The target was a JAB domain-containing protein from Arenimonas malthae, and the sequence used may represent one domain of it.

Target sequence: MPGVRALIGHLPRSLGRVLFEPRITAVVDTHRQVTATAPEAGGILLGFRRPPHLHVADLTEPLPTDERTRMWFHRNQNGHAQAALRHWERTNRTGDYLGEWHTHPEDWPNPSGKDLREWRMLLLEQRRPLVFLIVGIKGRWVGVGSGSAIAPIECVEVD

Starting minibinder, 87 residues: MLTKEDIKEIIREGVEKAEKNKEGTPIVSQILNALMLEGESFEDLFEKNGITIEDFLELAKEVLSEFGIDFEEQKDELKKRLENQYN

Predicted complex (target, then binder):
Amino acid sequence: MPGVRALIGHLPRSLGRVLFEPRITAVVDTHRQVTATAPEAGGILLGFRRPPHLHVADLTEPLPTDERTRMWFHRNQNGHAQAALRHWERTNRTGDYLGEWHTHPEDWPNPSGKDLREWRMLLLEQRRPLVFLIVGIKGRWVGVGSGSAIAPIECVEVD
Amino acid sequence: MLTKEDIKEIIREGVEKAEKNKEGTPIVSQILNALMLEGESFEDLFEKNGITIEDFLELAKEVLSEFGIDFEEQKDELKKRLENQYN
């Protein structure tokens, strides 16, 4: 549909790409903290690993059991893990956990120290590349983690 | 170990990206992105090279001067973002 855009980024040391399907950007953008009281939102990113490419095809959104304030989002693992399992099942056991997303209340976000520490823990646990997406009021920040390194990637919107 | 000139080059790369697309990601955010491309947190980078945030801000001031950009307009936001990544 017009106005719904995919997001594509290139991995810095690879011919690989990260693709976010248009639905992903459409959904995460609805959570931008555009009002003074809007709490942070977040969830997990789901999709397919087609090395060296990562294809984000689905996501979760905040659940009632998540803890949320204007300045931080804490995901309750049980509900989001069940969503990941359901995604895996409906994709004939080919879908996978690809990373996480959340919002920041600033116009043009960068990850905080807390974000980076939590993401490094996820990378240690998963032992596979992960995608991280932060949605600000005006722009987005996208990064990819591999091993102990997390690097920003430039993404472009495509129709 | 990175030299002061190496660090200035990192800052310069971020400033150059911001100047190429002034309607996109702003200078401060691009400087932080350039730091992250060094493969570790800037906290670790600063510790390994014996540099404080204030030292980095002085180097940023020098680089912004090269581009005719007012450092004082960028200083508080840059410092805030660097400190936020420490926490």

The site comprised a target loop carrying W108, N110 and P111, an adjoining helix with G113 and R117, and strand residues W141 and P152, with E154 nearby. Binder helix 2 lay against the loop and strands, while helix 5 met the loop and helix. Below, edited residues belong to the binder, and all residues numbered above 87 to the target. Every structure and effect on binding was computed, and none was measured in a laboratory.

Trial 1 introduced S29→L + N33→S + S41→V. S29 had hydrogen-bonded to target W108 and N110, N33 had bonded to N110 and W141, and S41 had grazed R120. The edits severely compromised predicted affinity. The variant could not be placed reliably, perhaps because helix 2 had lost polar anchors, and the starting design remained the current lead.

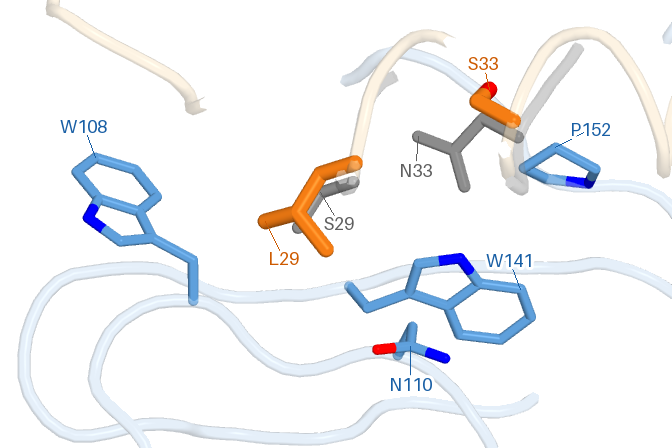
S29→L and N33→S with target W108, N110, W141 and P152, showing old side chains in gray, new ones in orange and target residues in blue. Each close-up shows one of several predicted models, with close polar atoms joined by dashes; some don't hold up in repeat predictions, and the text doesn't count them.

Trial 2 made the single edit R81→N. This helix 5 arginine had hydrogen-bonded to target N110 and the W108 backbone. There was reason to expect weaker binding than with the current lead. Asparagine kept only the N110 bond, and binder S29 and N33 lost bonds to the same loop. The shorter side chain probably could not bridge both partners.

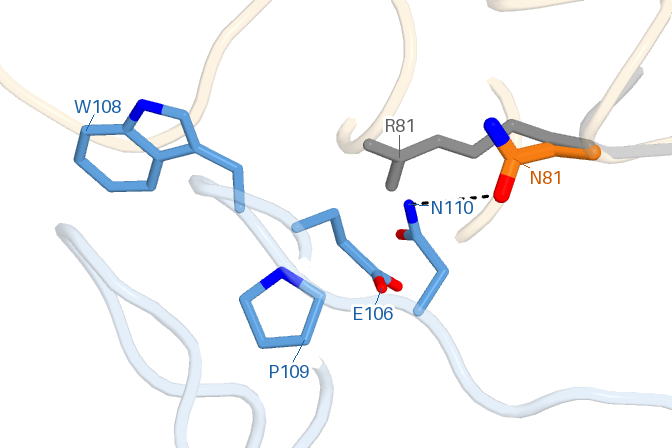
R81→N beside target E106, W108 and N110.

Trial 3 combined L37→I + R81→L + Q85→V. L37 had rested on target P152, R81 had bridged W108 and N110, and Q85 had bonded to the P111 backbone. The variant was predicted to be affinity-lowering. I37 still met P152, but L81 and V85 only brushed the target. Neither side chain can form hydrogen bonds, which plausibly explained the decline.

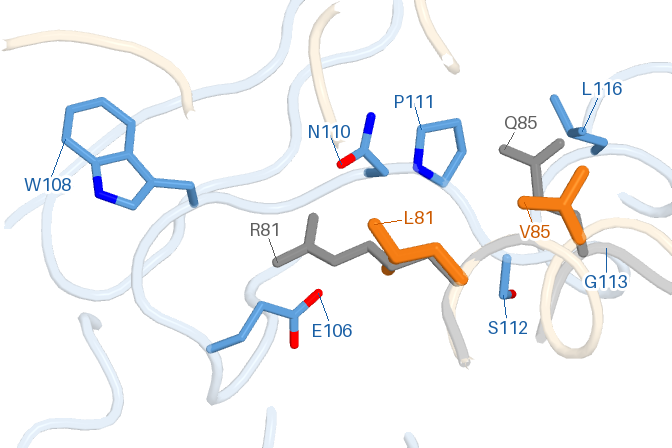
Q85→V and R81→L near target W108, N110 and P111.

Trial 4 tested L32→I in helix 2, where leucine had lain against target N110. Modelled association was favored over that of the current lead, and the edit was carried forward. Isoleucine lay against the same residue, so the contacts did not explain the gain.

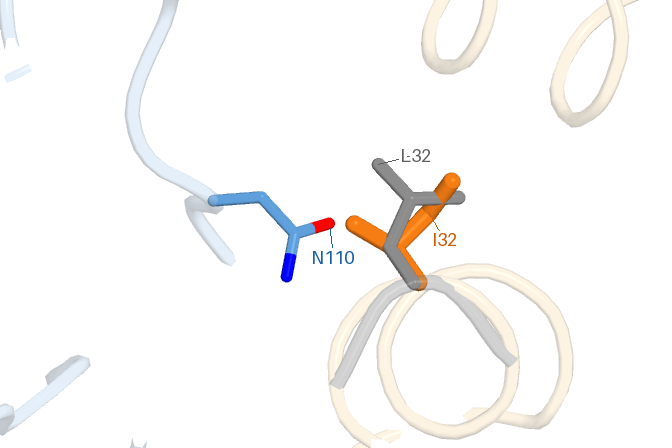
L32→I beside target N110.

Trial 5 introduced S29→A + M36→Y + N87→K. S29 had bonded to target W108 and N110, M36 had nestled among P111, L116, W141 and P152, and N87 had grazed R117. The computed verdict was destabilizing for binding. Y36 kept that packing and bonded to the P111 backbone, and K87 made backbone bonds to K114 and R117, but A29 retained only its backbone bond to N110. Loss of the hydroxyl, or the bulk of tyrosine, may have outweighed the additions.

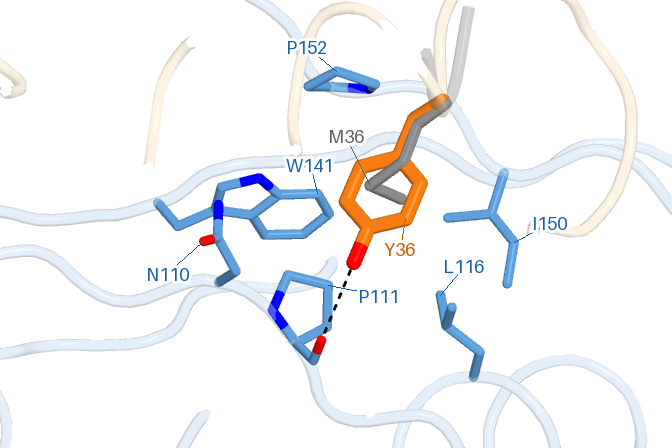
M36→Y among target P111, L116, W141 and P152.

Trial 6 made T25→Y + N84→E + N87→K. Loop residues T25 and N87 had skimmed target W108 and R117, respectively, while N84 had contacted S112 and G113. The complex was predicted to be looser than with the current lead. Y25 made extensive contact with W108, P109, R140 and W141, but E84 no longer packed against S112 and binder S29 lost a bond to N110. The large ring may have gained its contacts at the expense of existing ones.

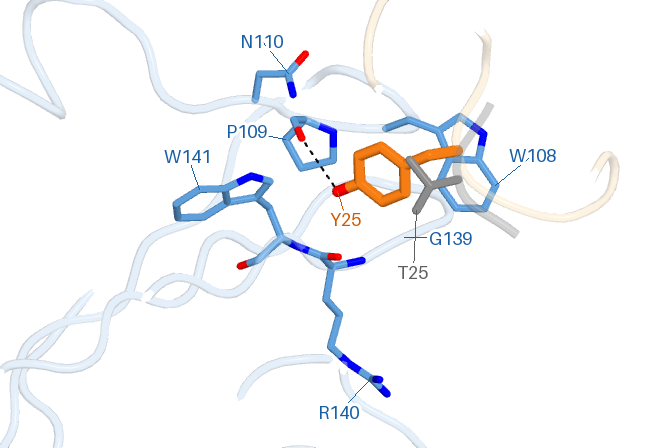
T25→Y with target W108, P109, R140 and W141.

Trial 7 combined L37→Y + R81→E + Q85→F. L37 had met target P152, R81 had bonded to W108 and N110, and Q85 had contacted P111 and L116. The edits sharply reduced predicted affinity. No dependable binding arrangement emerged. Glutamate cannot replace arginine as a hydrogen-bond donor and might have been repelled by target E106, although either new ring could also have interfered.

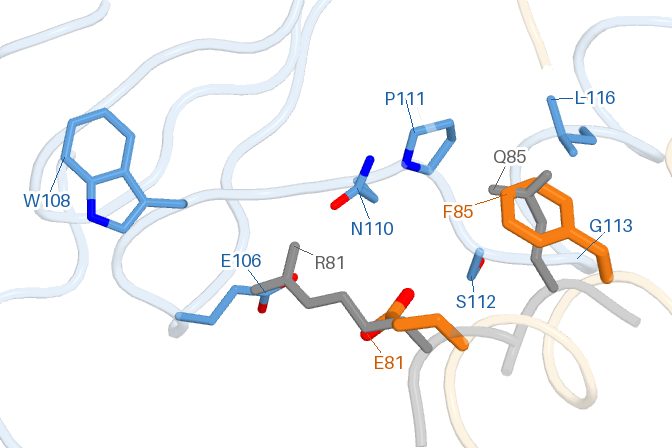
Q85→F and R81→E near target E106, W108, N110 and P111.

Trial 8 tested Q30→L + L37→K + Q85→R. Q30 had grazed target E154, L37 had leaned on P152, and Q85 had met P111 and L116. Binding was expected to be much weaker than with the current lead. The binder's placement was uncertain, and one possible cause was the addition of charges beside nonpolar P152 and L116.

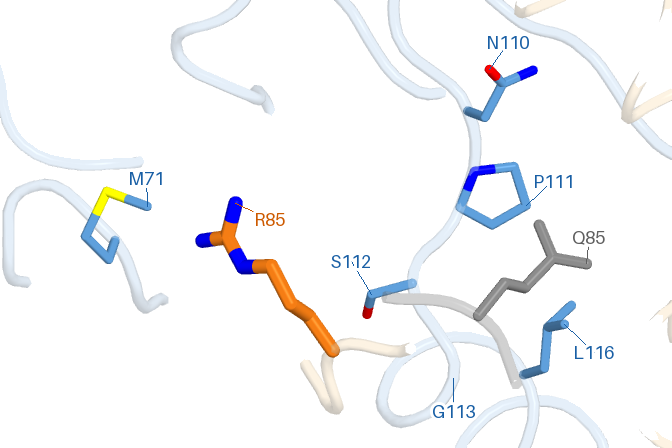
Q85→R laid onto the earlier design's pose, near target P111, S112 and L116.

Trial 9 introduced E23→F + T25→L + R81→Q. E23 and T25 had lightly touched target W108, while R81 had bonded to its backbone and to N110. The variant was computed to be strongly affinity-lowering. It had no well-defined position on the target. Losing arginine probably contributed, as in trial 2, but the loop edits could not be excluded.

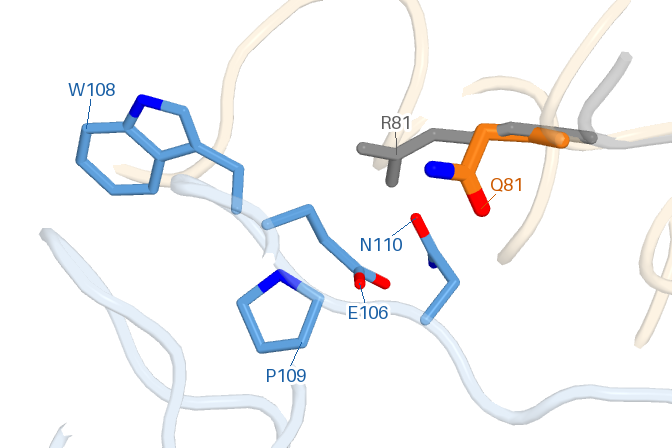
R81→Q beside target E106, W108 and N110.

Trial 10 made S29→T + M36→I + R81→K. S29 and R81 had both bonded to target W108 and N110, and M36 had contacted P111, L116, W141 and P152. Predicted association was favored over that of the current lead, and all three edits were kept alongside I32. K81 preserved arginine's bonds and added a salt bridge to E106. T29 rested against N110 and kept its backbone bond there, I36 covered P111, L116 and P152, and binder Q30 gained a bond to E154. The salt bridge offered a plausible explanation, though no edit was tested alone.

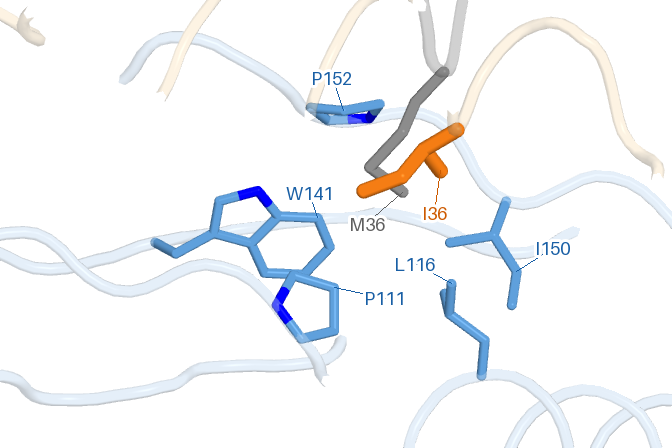
M36→I among target P111, L116, W141 and P152.

Trial 11 combined N33→W + S41→Y + K81→L. N33 had bonded to target N110 and W141, S41 had skimmed R120, and K81 had engaged E106, W108 and N110. The predicted verdict was strongly destabilizing for binding. No reliable complex was obtained. Tryptophan may have been too large for the space asparagine occupied, and leucine could supply none of lysine's polar interactions.

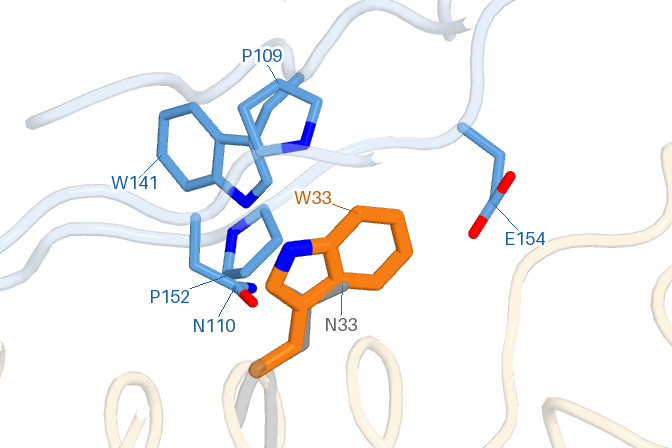
N33→W laid onto the earlier design's pose, near target N110, W141 and P152.

Trial 12 tested L37→V + K81→M + N87→H. L37 had covered target A151 and P152, K81 had held E106, W108 and N110, and the N87 backbone had bonded to K114 and R117. The complex was predicted to be far looser. V37 kept P152, M81 merely leaned on W108, and H87 shifted to target M71 and S112. Binder T29 and N33 lost their N110 bonds, suggesting that a long but uncharged side chain at 81 could not sustain the network.

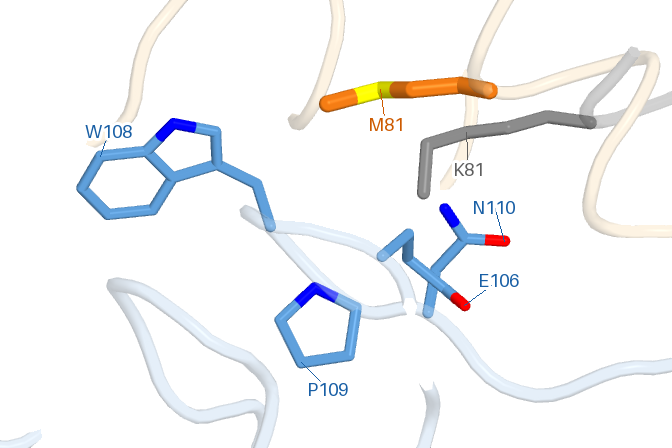
K81→M beside target E106, W108 and N110.

Trial 13 introduced E23→N + L37→A + F42→V. Of these residues, only L37 had made persistent contact, with target A151 and P152. The edits boosted predicted affinity, and the variant became the current lead. N23 and A37 touched the target only lightly, and V42 made no lasting contact. However, binder N21 gained a hydrogen bond to E154 and T25 settled against W108, so the benefit may have come indirectly, through adjustment of that binder loop.

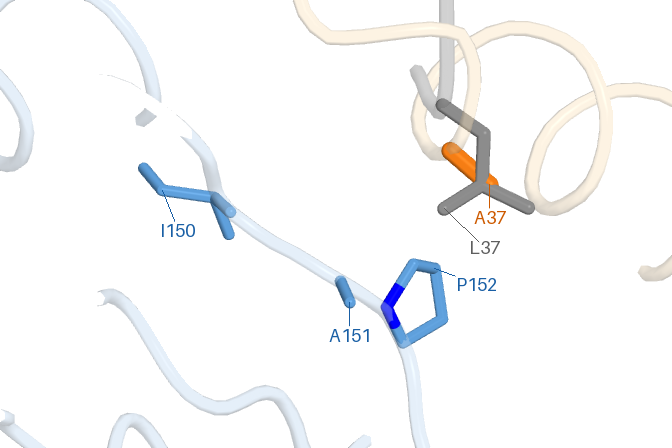
L37→A beside target I150, A151 and P152.

Trial 14 made I27→V at a helix 2 position with no sustained target contact. There was reason to expect neither stronger nor weaker binding, and the current lead kept I27. Valine likewise did not engage the target, which probably explained why removing one carbon mattered little.

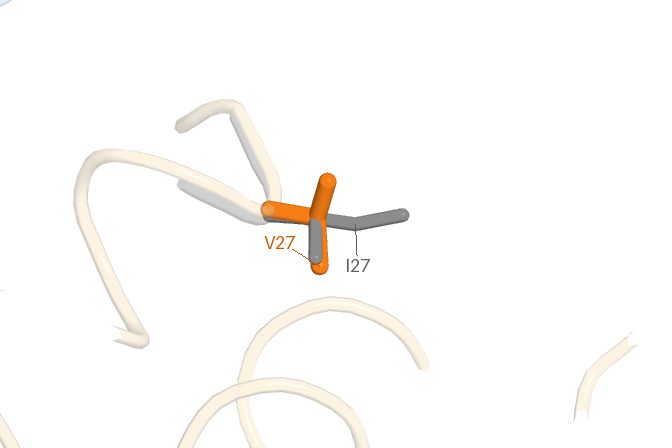
I27→V, with no target residue near enough to be drawn.

Trial 15 combined I32→N + E40→D + K81→D. I32 had lain against target N110, E40 had grazed R120, and K81 had linked E106, W108 and N110. The variant was predicted to be strongly affinity-lowering. N32 added a bond to N110 and D40 still grazed R120, but D81 scarcely reached N110. A short, acidic side chain near E106 probably cost more than the new bond returned.

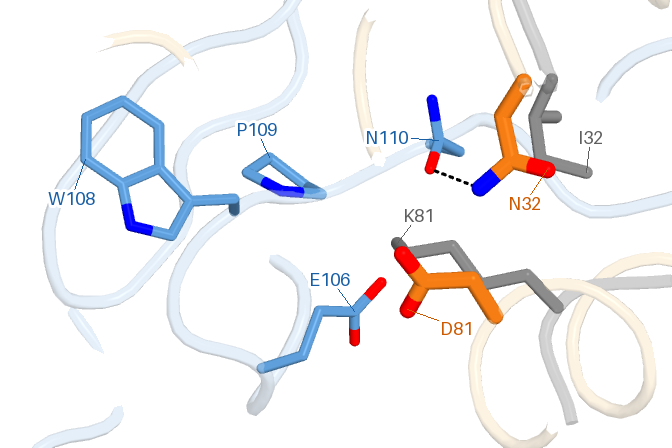
K81→D and I32→N near target E106, W108 and N110.

Trial 16 tested I32→A, trimming a side chain that had rested on target N110. Modelled association was disfavored relative to the current lead. Alanine still met N110, but binder N21 and Q30 lost their bonds to E154, which paired with binder K17 instead. Since isoleucine also outperformed leucine, its bulk and branching close to the backbone may together have helped seat helix 2.

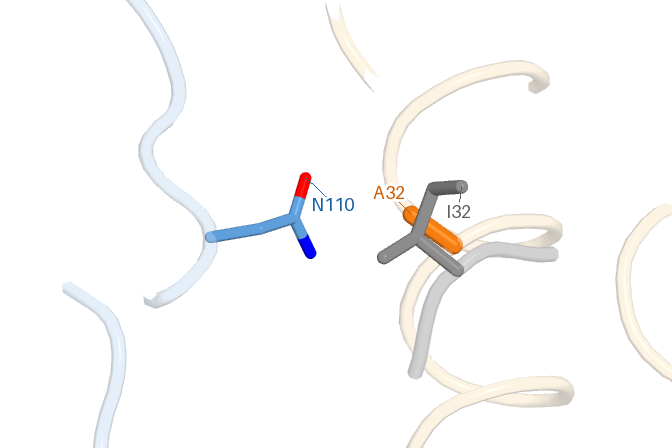
I32→A beside target N110.

Trial 17 introduced Q30→Y + I36→L + K81→T. Q30 had bonded to target E154, I36 had covered P111, L116 and P152, and K81 had held E106, W108 and N110. The computed verdict was severely destabilizing for binding. Y30 only brushed E154, L36 lost L116, and T81 hardly met N110. Binder T29 and N33 also lost their N110 bonds, so the damage was probably cumulative.

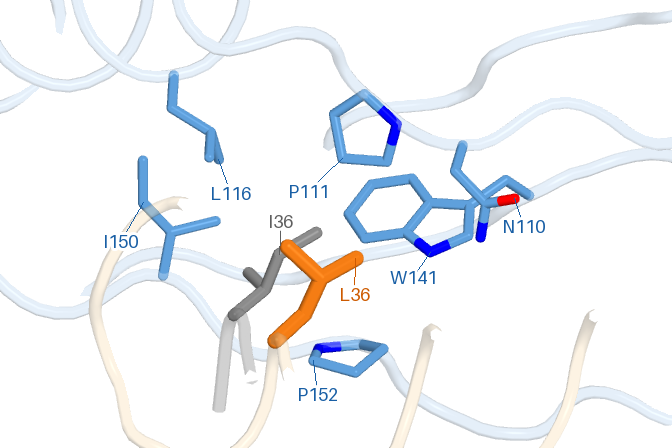
I36→L among target P111, L116 and P152.

Trial 18 made N21→K + G39→W + N84→E. N21 had bonded to target E154, G39 had skimmed R120 and S148, and N84 had shared a backbone bond with G113. The complex was expected to be much looser than with the current lead. Its geometry could not be assigned with confidence, leaving the cause unclear, although replacing a loop glycine with tryptophan can strain a backbone.

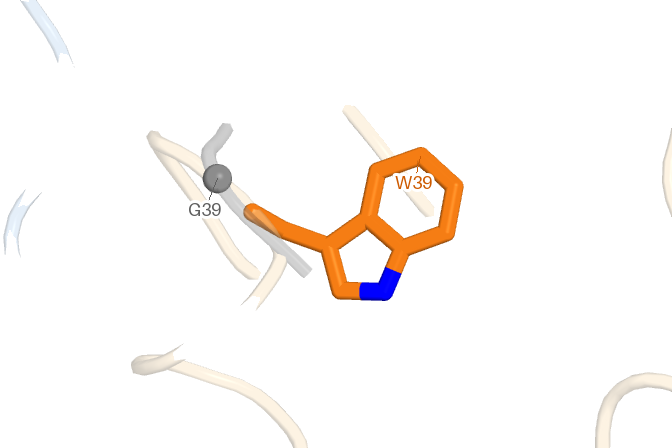
G39→W laid onto the earlier design's pose, with no target residue near enough to be drawn.

The best design overall came from trial 13 and was predicted to bind far better than the start. It carried E23→N + S29→T + L32→I + M36→I + L37→A + F42→V + R81→K.

Final sequence: MLTKEDIKEIIREGVEKAEKNKNGTPIVTQIINALIAEGESVEDLFEKNGITIEDFLELAKEVLSEFGIDFEEQKDELKKKLENQYN

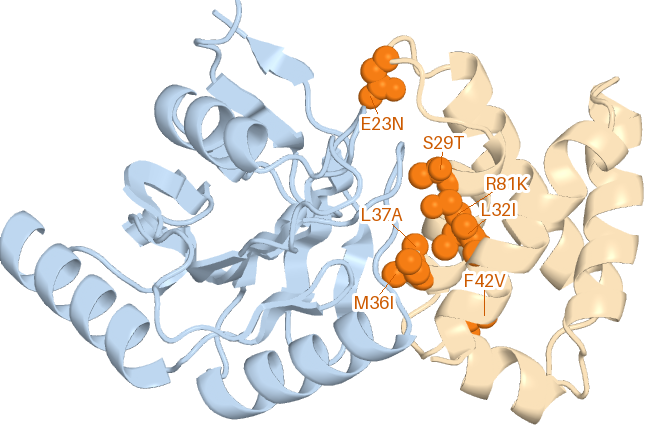
The whole final complex, with the target in pale blue, the binder in pale orange and side chains differing from the start as orange spheres.

The predictions favored a binder that surrounded target N110 and hydrogen-bonded to the exposed backbone of its loop. Binder position 81 called for a long, positively charged donor, with lysine also reaching target E106. On helix 2, the favored set was a small hydroxyl-bearing residue at 29, isoleucine at 32, asparagine at 33 bridging N110 and W141, and a medium-sized nonpolar residue such as isoleucine at 36 against P111, L116 and P152. At the edges, binder N21 and Q30 offered amides to E154, Q85 bonded to the P111 backbone, T25 and P26 rested on W108, and the backbones of N84 and N87 held the target helix. Alanine sufficed at 37.

The predictions argued against neutral or acidic residues at 81 and against alanine at 32. With less certainty, because those edits came in groups, they also disfavored introducing aromatic rings at the interface and trading its hydrogen-bonding side chains for nonpolar ones.